The target is a DUF429 domain-containing protein from Archaea, a family named for a domain of unknown function; the sequence may be one domain of a longer protein.

Target sequence: MYFIGIDLGWKMNPPRERGTALCTLSSRGQVEKIELVTTDEEIINEVTSKNHIWVGIDAPLIIPDHNKLRKCEKTLFSRGIRLLPTNRLFFERKFGGCRGEILASKLLSHGFRFPDQLSSEDRILFEVYPYGLLYIITHGKVPSYKKGGEYKRREHALRALHLASQWEPSLEIPSELKDEINRVPRRDLTGVADKIDALLSALCVYSHWINRGRRTESIGDNDDGFIILPRQEAID

The binder is a nanobody of 113 residues, numbered here sequentially along the chain rather than by an antibody scheme.

Starting binder sequence: EVQLVESGGGVVQPGGSLRLSCVASRINFKDSIMAWYRQTPGNQRDWLATINFLSRTSYADSVKGRFTVSRDNAKNTVYLQMNSLRPEDTALYYCRDLTNDYWGQGTLVTVSS

Structure prediction before any mutation:
């Protein structure tokens, strides 16, 4: 059983530079691979190399037929969790299309399915939201590893990894990723941030699997799509 | 290889209706995202409508309320029902498989009195 998190670059025809990150977790919570990729073909080749795999994608997978917020987006906003609302016309103008929907369509043709209450299939797609994950587990104190000065970005990247390990102790973060955070040039910190988001995306679906959904929740509905996020823990 | 074959184009008077069909072959049609575009001479192809793998639809403002996209997965066919046609709807109409990035050859629609 494998888990892949995808920090999907939303441009339809991205430049040759890597705009998408993939993180593969084993059933034991070990990071087997973190890489930057560009094309849907690269993504498909990686996820279809496994027969028993859950995939978490940081992008809308179902685009509504209206200009209103999706139910999942309404719920997140009511909880103070901001995200870019899903809108086909806006995505067409800004990104050239809805890449998450297209990727989902391709994966469906490879035997992947969306989750439902009775799903028992071994190839499952999830929409995930790494910022939302961090927001929930920190009670709104999200590390800022995508913005600010180089020193702050590195410190906050390391903190994000620490928070992930605290939330899911089964997760084993490789020292190579921590070394990379400390050593890459400033210009490469965006790729590091993408790798962290891919790891958090994989972690969300991994936690959903290993904890049998007890520490996560599916937010939304079948009409507008679901986002899997950590469950707001009850105060004792 | 994916093949998309459009049909149903023709000449119609303003206010009239046409139904375009696009039959797809050699694709996993039920899981695909299908779209309709149109093109006038000297211009880019304009997006009109999309229908996804859950039969959720989206429309460009210029055709919303007049055009309806639908699909029949048993026949590997996507449709564009065009009502209340106007002279400015005169164009070559293309079916596109957005999932696999294939285009049909187009079917001509002429709206004139």
């Amino acid at each position: 059983m494998y888990f892949i998190g995808i920090d999907l670059g939303w441009k339809m025809n991205p430049p040759r530079e890597r705009g998408t990150a993939l993180c593969t977790l084993s059933s034991r919570g070990q990071v087997e691979k973190i890489e930057l990729v560009t094309t849907d073909e690269e993504i498909i080749n990686e996820v279809t190399s496994k027969n028993h795999i859950w995939v978490g994608i940081d992008a809308p997978l179902i685009i509504p037929d209206h200009n209103k917020l999706r139910k999942c987006e309404k719920t997140l906003f009511s909880r103070g969790i901001r995200l870019l609302p899903t809108n086909r016309l806006f995505f067409e103008r800004k990104f050239g299309g809805c890449r998450g929907e297209i990727l989902a369509s391709k994966l469906l043709s490879h035997g992947f399915r969306f989750p439902d209450q009775l799903s028992s299939e071994d190839r499952i797609l999830f929409e995930v939201y790494p910022y939302g994950l961090l927001y929930i587990i920190t009670h709104g104190k999200v590390p800022s590893y995508k913005k600010g000065g180089e020193y702050k970005r590195r410190e906050h990247a390391l903190r994000a990894l620490h928070l992930a390990s605290q939330w899911e102790p089964s997760l084993e973060i490789p020292s190579e990723l921590k070394d990379e955070i400390n050593r890459v040039p400033r210009r490469d910190l965006t790729g590091v941030a993408d790798k962290i988001d891919a790891l958090l995306s994989a972690l969300c679906v991994y936690s959903h699997w290993i904890n049998r959904g007890r520490r996560t929740e599916s937010i939304g509905d079948n009409d507008d799509g679901f986002i899997i996020l950590p469950r707001q823990e009850a105060i004792d | 290889e994916v093949q998309l074959v459009e049909s149903g184009g023709g000449v119609v008077q303003p206010g009239g209706s046409l139904r375009l069909s696009c039959v797809a072959s050699r694709i996993n049609f039920k899981d695909s995202i299908m779209a309709w575009y149109r093109q006038t001479p000297g211009n880019q192809r304009d997006w009109l409508a999309t229908i996804n793998f859950l039969s959720r639809t989206s429309y460009a403002d210029s055709v919303k309320g007049r055009f309806t996209v639908s699909r029949d997965n048993a026949k590997n066919t996507v449709y564009l029902q065009m009502n209340s046609l106007r002279p400015e709807d005169t164009a070559l109409y293309y079916c596109r498989d957005l999932t696999n990035d294939y285009w049909g050859q187009g079917t001509l629609v002429t709206v004139s009195s």

The site on the target combines two helical stretches with several loops. One helical stretch supplies R88, L89, E92 and R93, and the other E101, I102, A104, S105, K106, L108 and S109. Around them lie the loop residues L61 to D65, G96, G97, F114, N222 and D223. The surface is therefore mixed: greasy patches at I62, I102, L108 and F114, acidic residues at E92, E101, D65 and D223, and basic ones at R88, R93 and K106.

In the starting model, CDR1 of the binder lay over the second helical stretch, with I33 against E101, I102 and S105, and D31 hydrogen-bonded to S105 through its backbone. CDR2 spanned the site: F53 sat among E101, S105, L108 and F114, T50 and S58 met R88, and R56 reached D65 and D223. In CDR3, T99 contacted S105 and K106. All structures and all changes in binding described here were computed with a structure prediction model; none was tested in the laboratory.

The first round tested F53->T in CDR2. In silico, the F53->T variant's affinity declined sharply relative to the running best, which at this point was the starting design. The binder's F53 had packed against the target's E101, S105, L108 and F114. With threonine, the model no longer placed the complex with confidence, so no replacement contacts could be read. The likely reason is the loss of a large aromatic surface from a partly greasy pocket. F53 was retained.

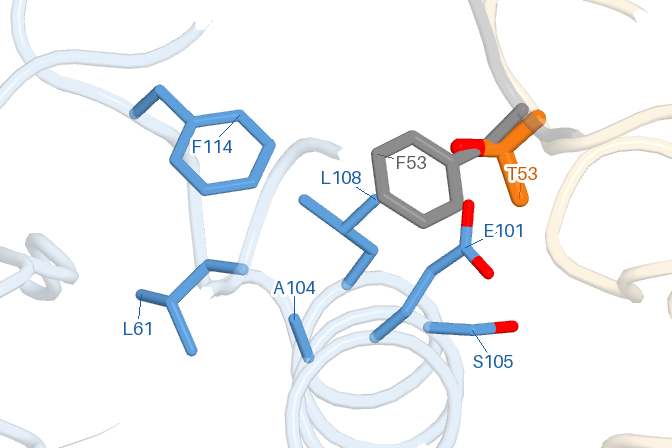
Close-up of F53->T, with the old side chain in gray, the new one in orange and target residues, including E101, S105, L108 and F114, in blue. Here and below, any dashes link polar atoms that lie close in one sampled model; the description keeps to bonds found in a majority of the models.

The second round combined two CDR2 mutations, T50->V + R56->K. If T50->V + R56->K is introduced into the binder, binding to the target is predicted to improve. V50 kept the contact that T50 had made with the target's R88. At position 56, arginine had packed on D65 and D223 and hydrogen-bonded to the backbone of D223; lysine packed on P64 and D223 and formed a salt bridge with D223. S58 lost its packing on R88. The new salt bridge may have helped, but the two mutations were made together and the gain could not be assigned to either. Both were carried forward.

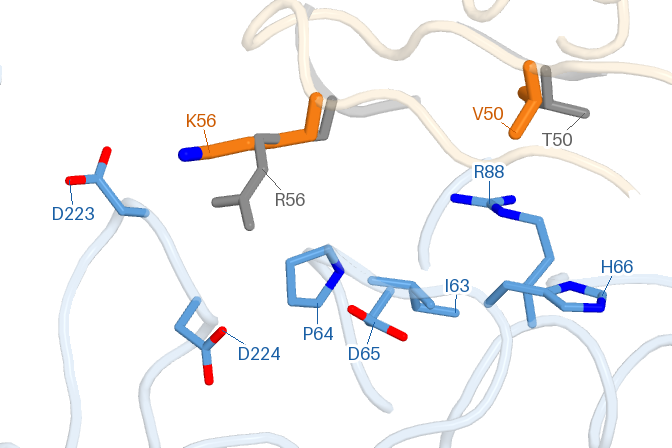
Close-up of T50->V + R56->K, with target residues including P64, D65, R88 and D223.

The third round tested T57->K, also in CDR2. For the T57->K variant, the predicted binding affinity held steady. T57 had only grazed the target's P64, and K57 made a similarly faint contact with D65. Lysine carries a charge opposite to that of D65, but the contact was probably too slight for this to matter. The running best kept T57.

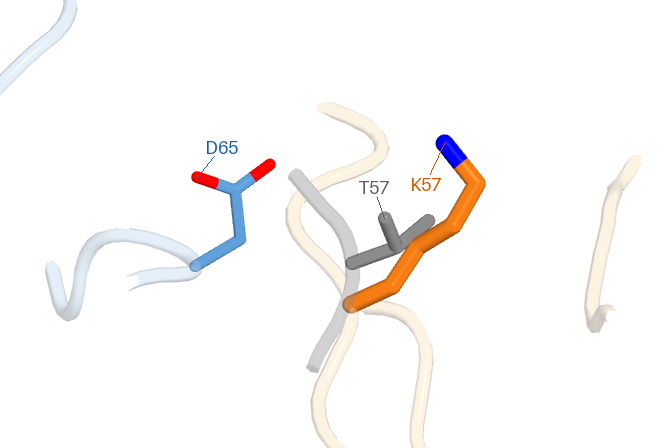
Close-up of T57->K, with target residue D65.

The fourth round moved to CDR3 with L98->T. Annotation for the binder: L98->T makes it bind the target better, by prediction. L98 had made only marginal contact with the target's I102, whereas T98 packed against it. Elsewhere, W47 and V50 gained contacts with E92, and S58 again packed on R88. One inference is that the smaller side chain let the surrounding binder residues settle more closely on the target. L98->T joined T50->V and R56->K in the running best.

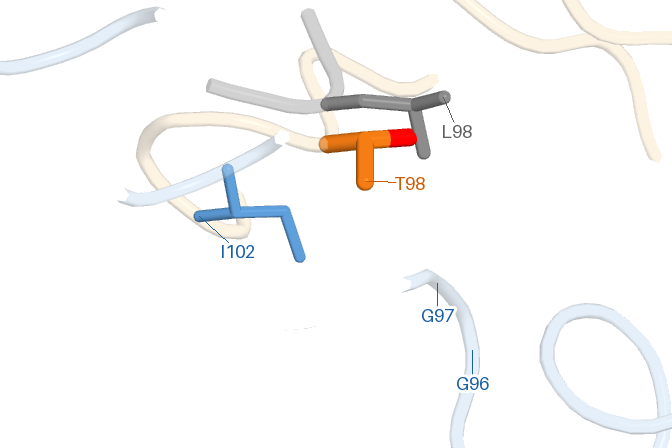
Close-up of L98->T, with target residues G96, G97 and I102.

The fifth round tested the neighboring CDR3 position with T99->F. In silico, the T99->F variant's affinity declined sharply relative to the running best. T99 had hydrogen-bonded to the target's S105 and packed on S105 and K106. With phenylalanine, no binding arrangement was predicted with confidence. The ring is much larger than threonine and probably did not fit the space beside S105. T99 stayed.

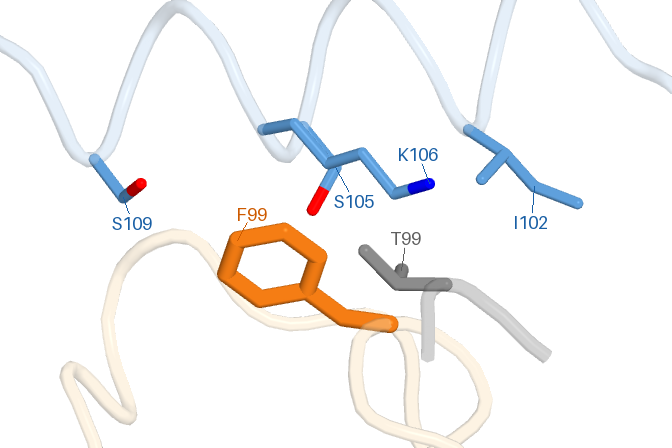
Close-up of T99->F, with target residues I102, S105, K106 and S109.

The sixth round returned to position 56 with K56->R, now the only change. If K56->R is introduced into the binder, binding to the target is predicted to weaken. K56 had packed on P64, D65 and D223 and formed a salt bridge with D223. R56 kept the salt bridge and added a hydrogen bond to the backbone of D223, but no longer packed on that residue. Both side chains are positively charged, so charge does not explain the preference, and the contacts offer no clear reason for it. K56 was kept.

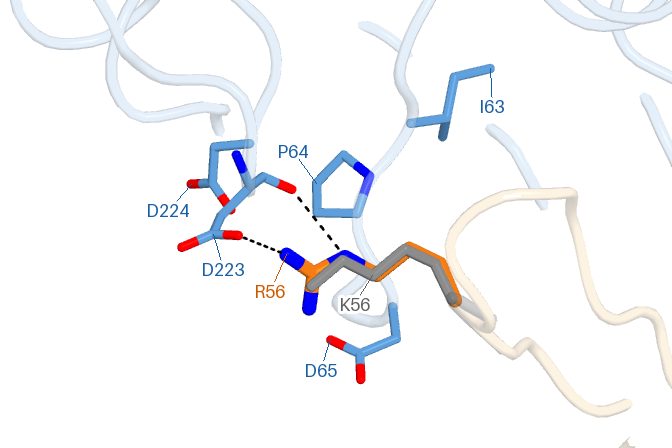
Close-up of K56->R, with target residues including P64, D65 and D223.

The seventh round paired K56->R + T98->K. For the K56->R + T98->K variant, the predicted binding affinity declined. R56 made the same contacts as in the previous round. K98 gained a salt bridge with the target's E92 and a hydrogen bond to the backbone of G96, while still packing on I102. Against this, V50 lost E92, F53 lost E101, and the binder's R96 lost its hydrogen bond to the backbone of the target's G96. The new lysine may simply have displaced R96 as the partner of G96. The pair was not separated here, though K56->R had already been unfavorable alone. Neither mutation was adopted.

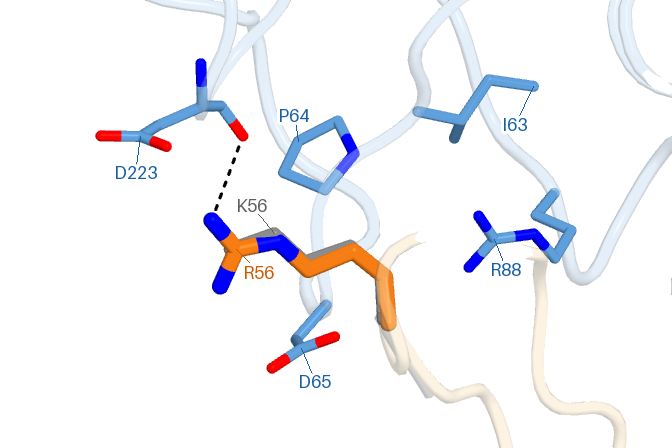
Close-up of K56->R in the variant that also carries T98->K, with target residues including D65, R88 and D223.

The eighth round tested R96->Y in CDR3. Annotation for the binder: R96->Y makes it bind the target worse, by prediction. The binder's R96 had hydrogen-bonded to the backbone of the target's G96; Y96 made no steady contact with the target. W47 and V50 also lost E92, and K56 lost P64. The missing hydrogen bond probably accounts for part of the decline. R96 remained in place.

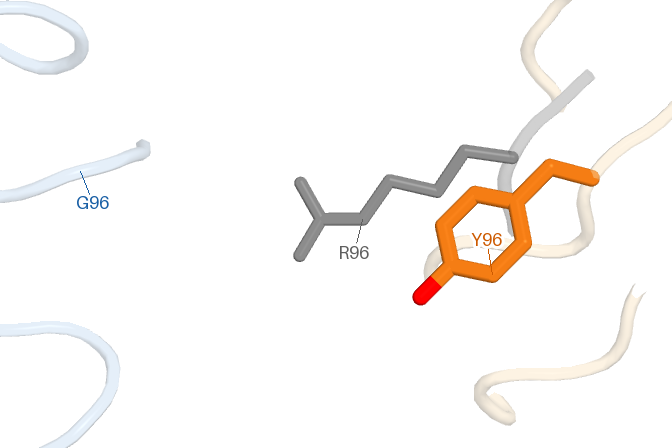
Close-up of R96->Y, with target residue G96.

The ninth round combined I33->V in CDR1 with F53->P in CDR2. In silico, the I33->V + F53->P variant's affinity declined sharply relative to the running best. I33 had packed on the target's E101, I102 and S105, and F53 on E101, S105, L108 and F114. The model gave no dependable placement for the double variant. Loss of the aromatic ring is a likely contributor, as position 53 had also failed to tolerate threonine, but the share due to I33->V could not be told. Both original residues were kept.

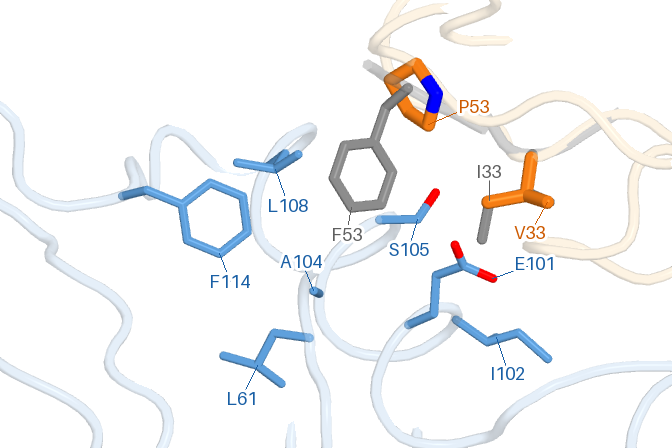
Close-up of I33->V + F53->P, with the variant laid onto the earlier design's pose and target residues including E101, I102, S105, L108 and F114.

The tenth round joined I33->V + K56->R. If I33->V + K56->R is introduced into the binder, binding to the target is predicted to weaken greatly. V33 still packed on E101 and I102 but lost S105. R56 kept its salt bridge with D223 and hydrogen-bonded to that residue's backbone, but packed only on D65. K56->R alone had cost less, which suggests that shortening the greasy side chain at position 33 added to the loss. The running best was unchanged.

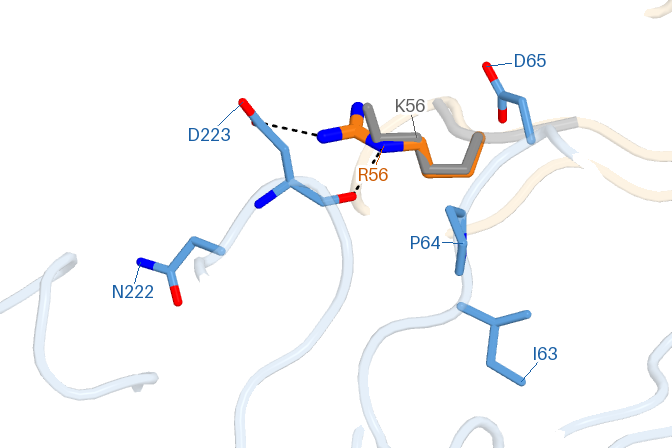
Close-up of K56->R in the variant that also carries I33->V, with target residues including P64, D65 and D223.

The eleventh round tested S58->G in CDR2. For the S58->G variant, the predicted binding affinity held steady. S58 had hydrogen-bonded to the target's R88 and packed on it, whereas G58, with no side chain beyond hydrogen, only brushed it. The hydrogen bond therefore appeared to contribute little overall. S58 was retained.

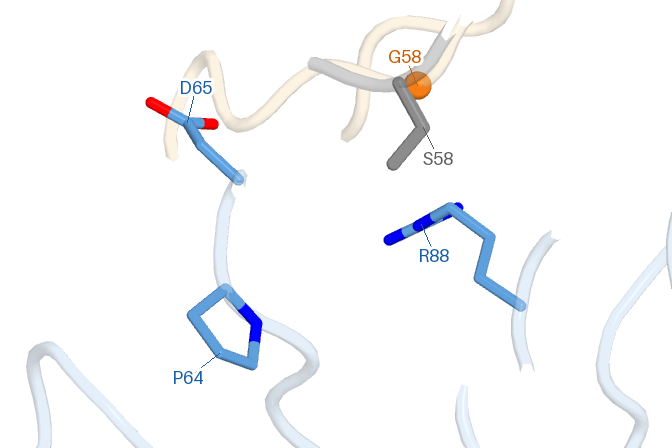
Close-up of S58->G, with target residues P64, D65 and R88.

The twelfth round tested T99->Y. Annotation for the binder: T99->Y makes it bind the target much worse, by prediction. T99's hydrogen bond to S105 and its packing on S105 and K106 could not be traced in the variant, whose placement was uncertain. Tyrosine restores the hydroxyl group that phenylalanine lacks, yet it fared no better in kind, so bulk is the likelier problem. T99 was kept.

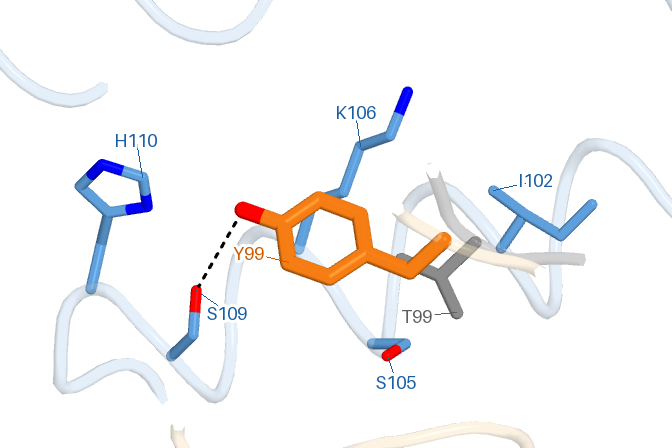
Close-up of T99->Y, with target residues including I102, S105, K106 and S109.

The thirteenth round tested V50->I. In silico, the V50->I variant's affinity declined relative to the running best. V50 had packed on R88 and E92; I50 kept only R88. W47 also lost E92, S58 lost its packing on R88, and R96 lost its hydrogen bond to the backbone of the target's G96. Isoleucine is only slightly larger and equally greasy, so the added size may have disturbed a close fit. V50 stayed.

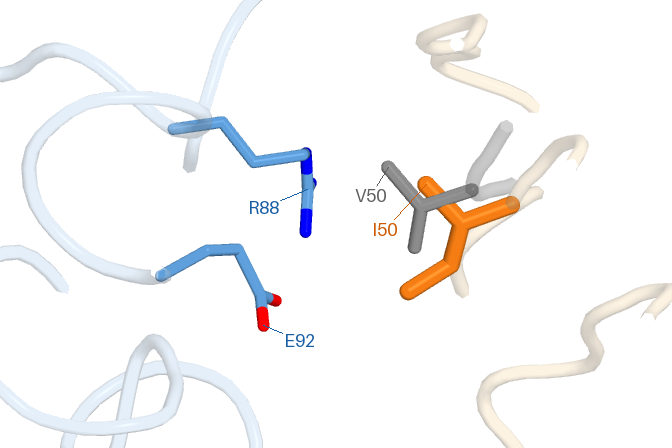
Close-up of V50->I, with target residues R88 and E92.

The fourteenth round combined S55->H + S58->R in CDR2. If S55->H + S58->R is introduced into the binder, binding to the target is predicted to weaken. S55 had barely met D65, and H55 made no steady contact. R58 packed on D65, N67 and R88 and hydrogen-bonded to the backbone of D65, but T57 lost its own backbone hydrogen bond to D65. Placing a second positive charge against R88 may have been unfavorable, although the two mutations were not separated. Neither was adopted.

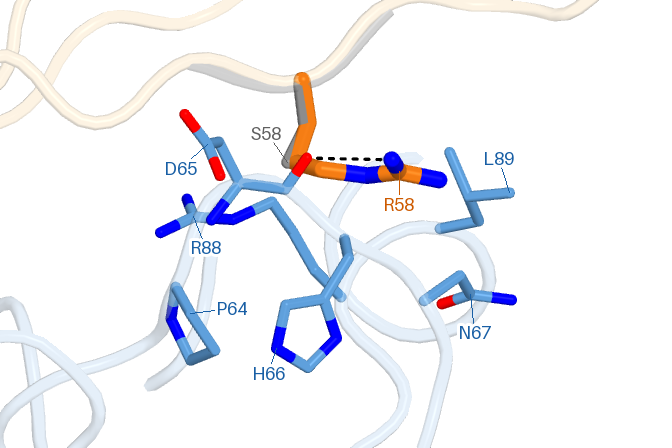
Close-up of S58->R in the variant that also carries S55->H, with target residues including D65, N67 and R88.

The fifteenth round combined K56->Y + S58->Y. For the K56->Y + S58->Y variant, the predicted binding affinity declined sharply. K56 had formed the salt bridge with D223 and packed on P64, D65 and D223, while S58 had contacted R88. With both tyrosines present, the complex could not be placed reliably. Removing the positive charge opposite D223 is a probable factor, but the separate effects remain unknown. K56 and S58 were kept.

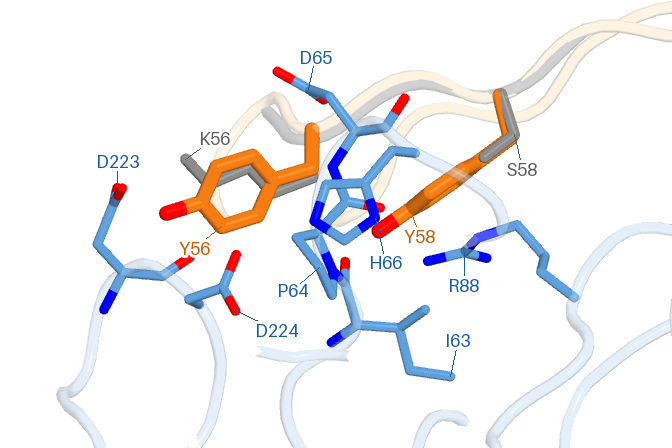
Close-up of K56->Y + S58->Y, with the variant laid onto the earlier design's pose and target residues including D65, R88 and D223.

The overall best was therefore the design reached in the fourth round, carrying T50->V, R56->K and L98->T. Its predicted binding was far better than that of the starting design, and its interface was modelled with confidence.

Overall best binder sequence: EVQLVESGGGVVQPGGSLRLSCVASRINFKDSIMAWYRQTPGNQRDWLAVINFLSKTSYADSVKGRFTVSRDNAKNTVYLQMNSLRPEDTALYYCRDTTNDYWGQGTLVTVSS

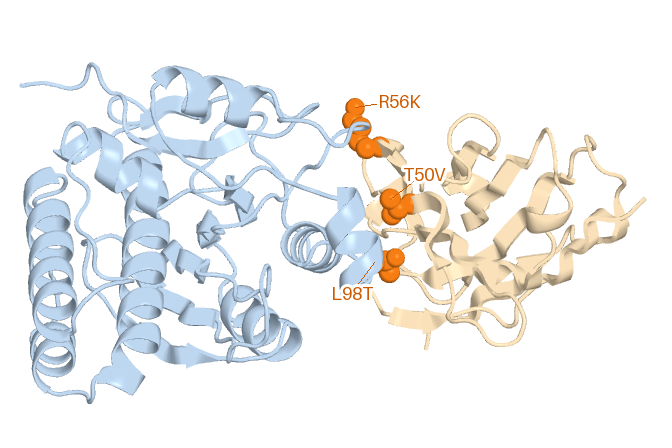
The whole complex of the overall best design, with the target in pale blue, the binder in pale orange and the side chains that differ from the start as orange spheres.

Taken together, the predictions favor a binder that covers the second helical stretch with a greasy CDR1 and CDR2 and reaches the acidic loops with a positive charge. Position 53 calls for a large aromatic residue: phenylalanine was the only residue there that kept a confident interface, though proline was tried only alongside I33->V. Position 33 appears to want isoleucine, although valine was never tested alone. Position 99, beside S105 and K106, favors small, polar threonine, and bulky aromatic rings should be avoided there.

At position 56, lysine was preferred to arginine in the improved design, for reasons the contacts do not reveal; tyrosine was tested only in a pair. At position 50, valine was favored over isoleucine, but its advantage over threonine was never isolated from R56->K. Threonine was favored over leucine at position 98, while lysine there brought no evident rescue when paired with K56->R. Arginine at position 96 was favored over tyrosine, consistent with its hydrogen bond to the backbone of the target's G96.

Positions 57 and 58 were more forgiving, accepting T57->K and S58->G with little predicted change. Larger residues at position 58 appeared only in losing pairs, so caution there is reasonable but unproven. D31, W47, N52 and L54 also contact the target in the model, but none was varied, and their importance remains open.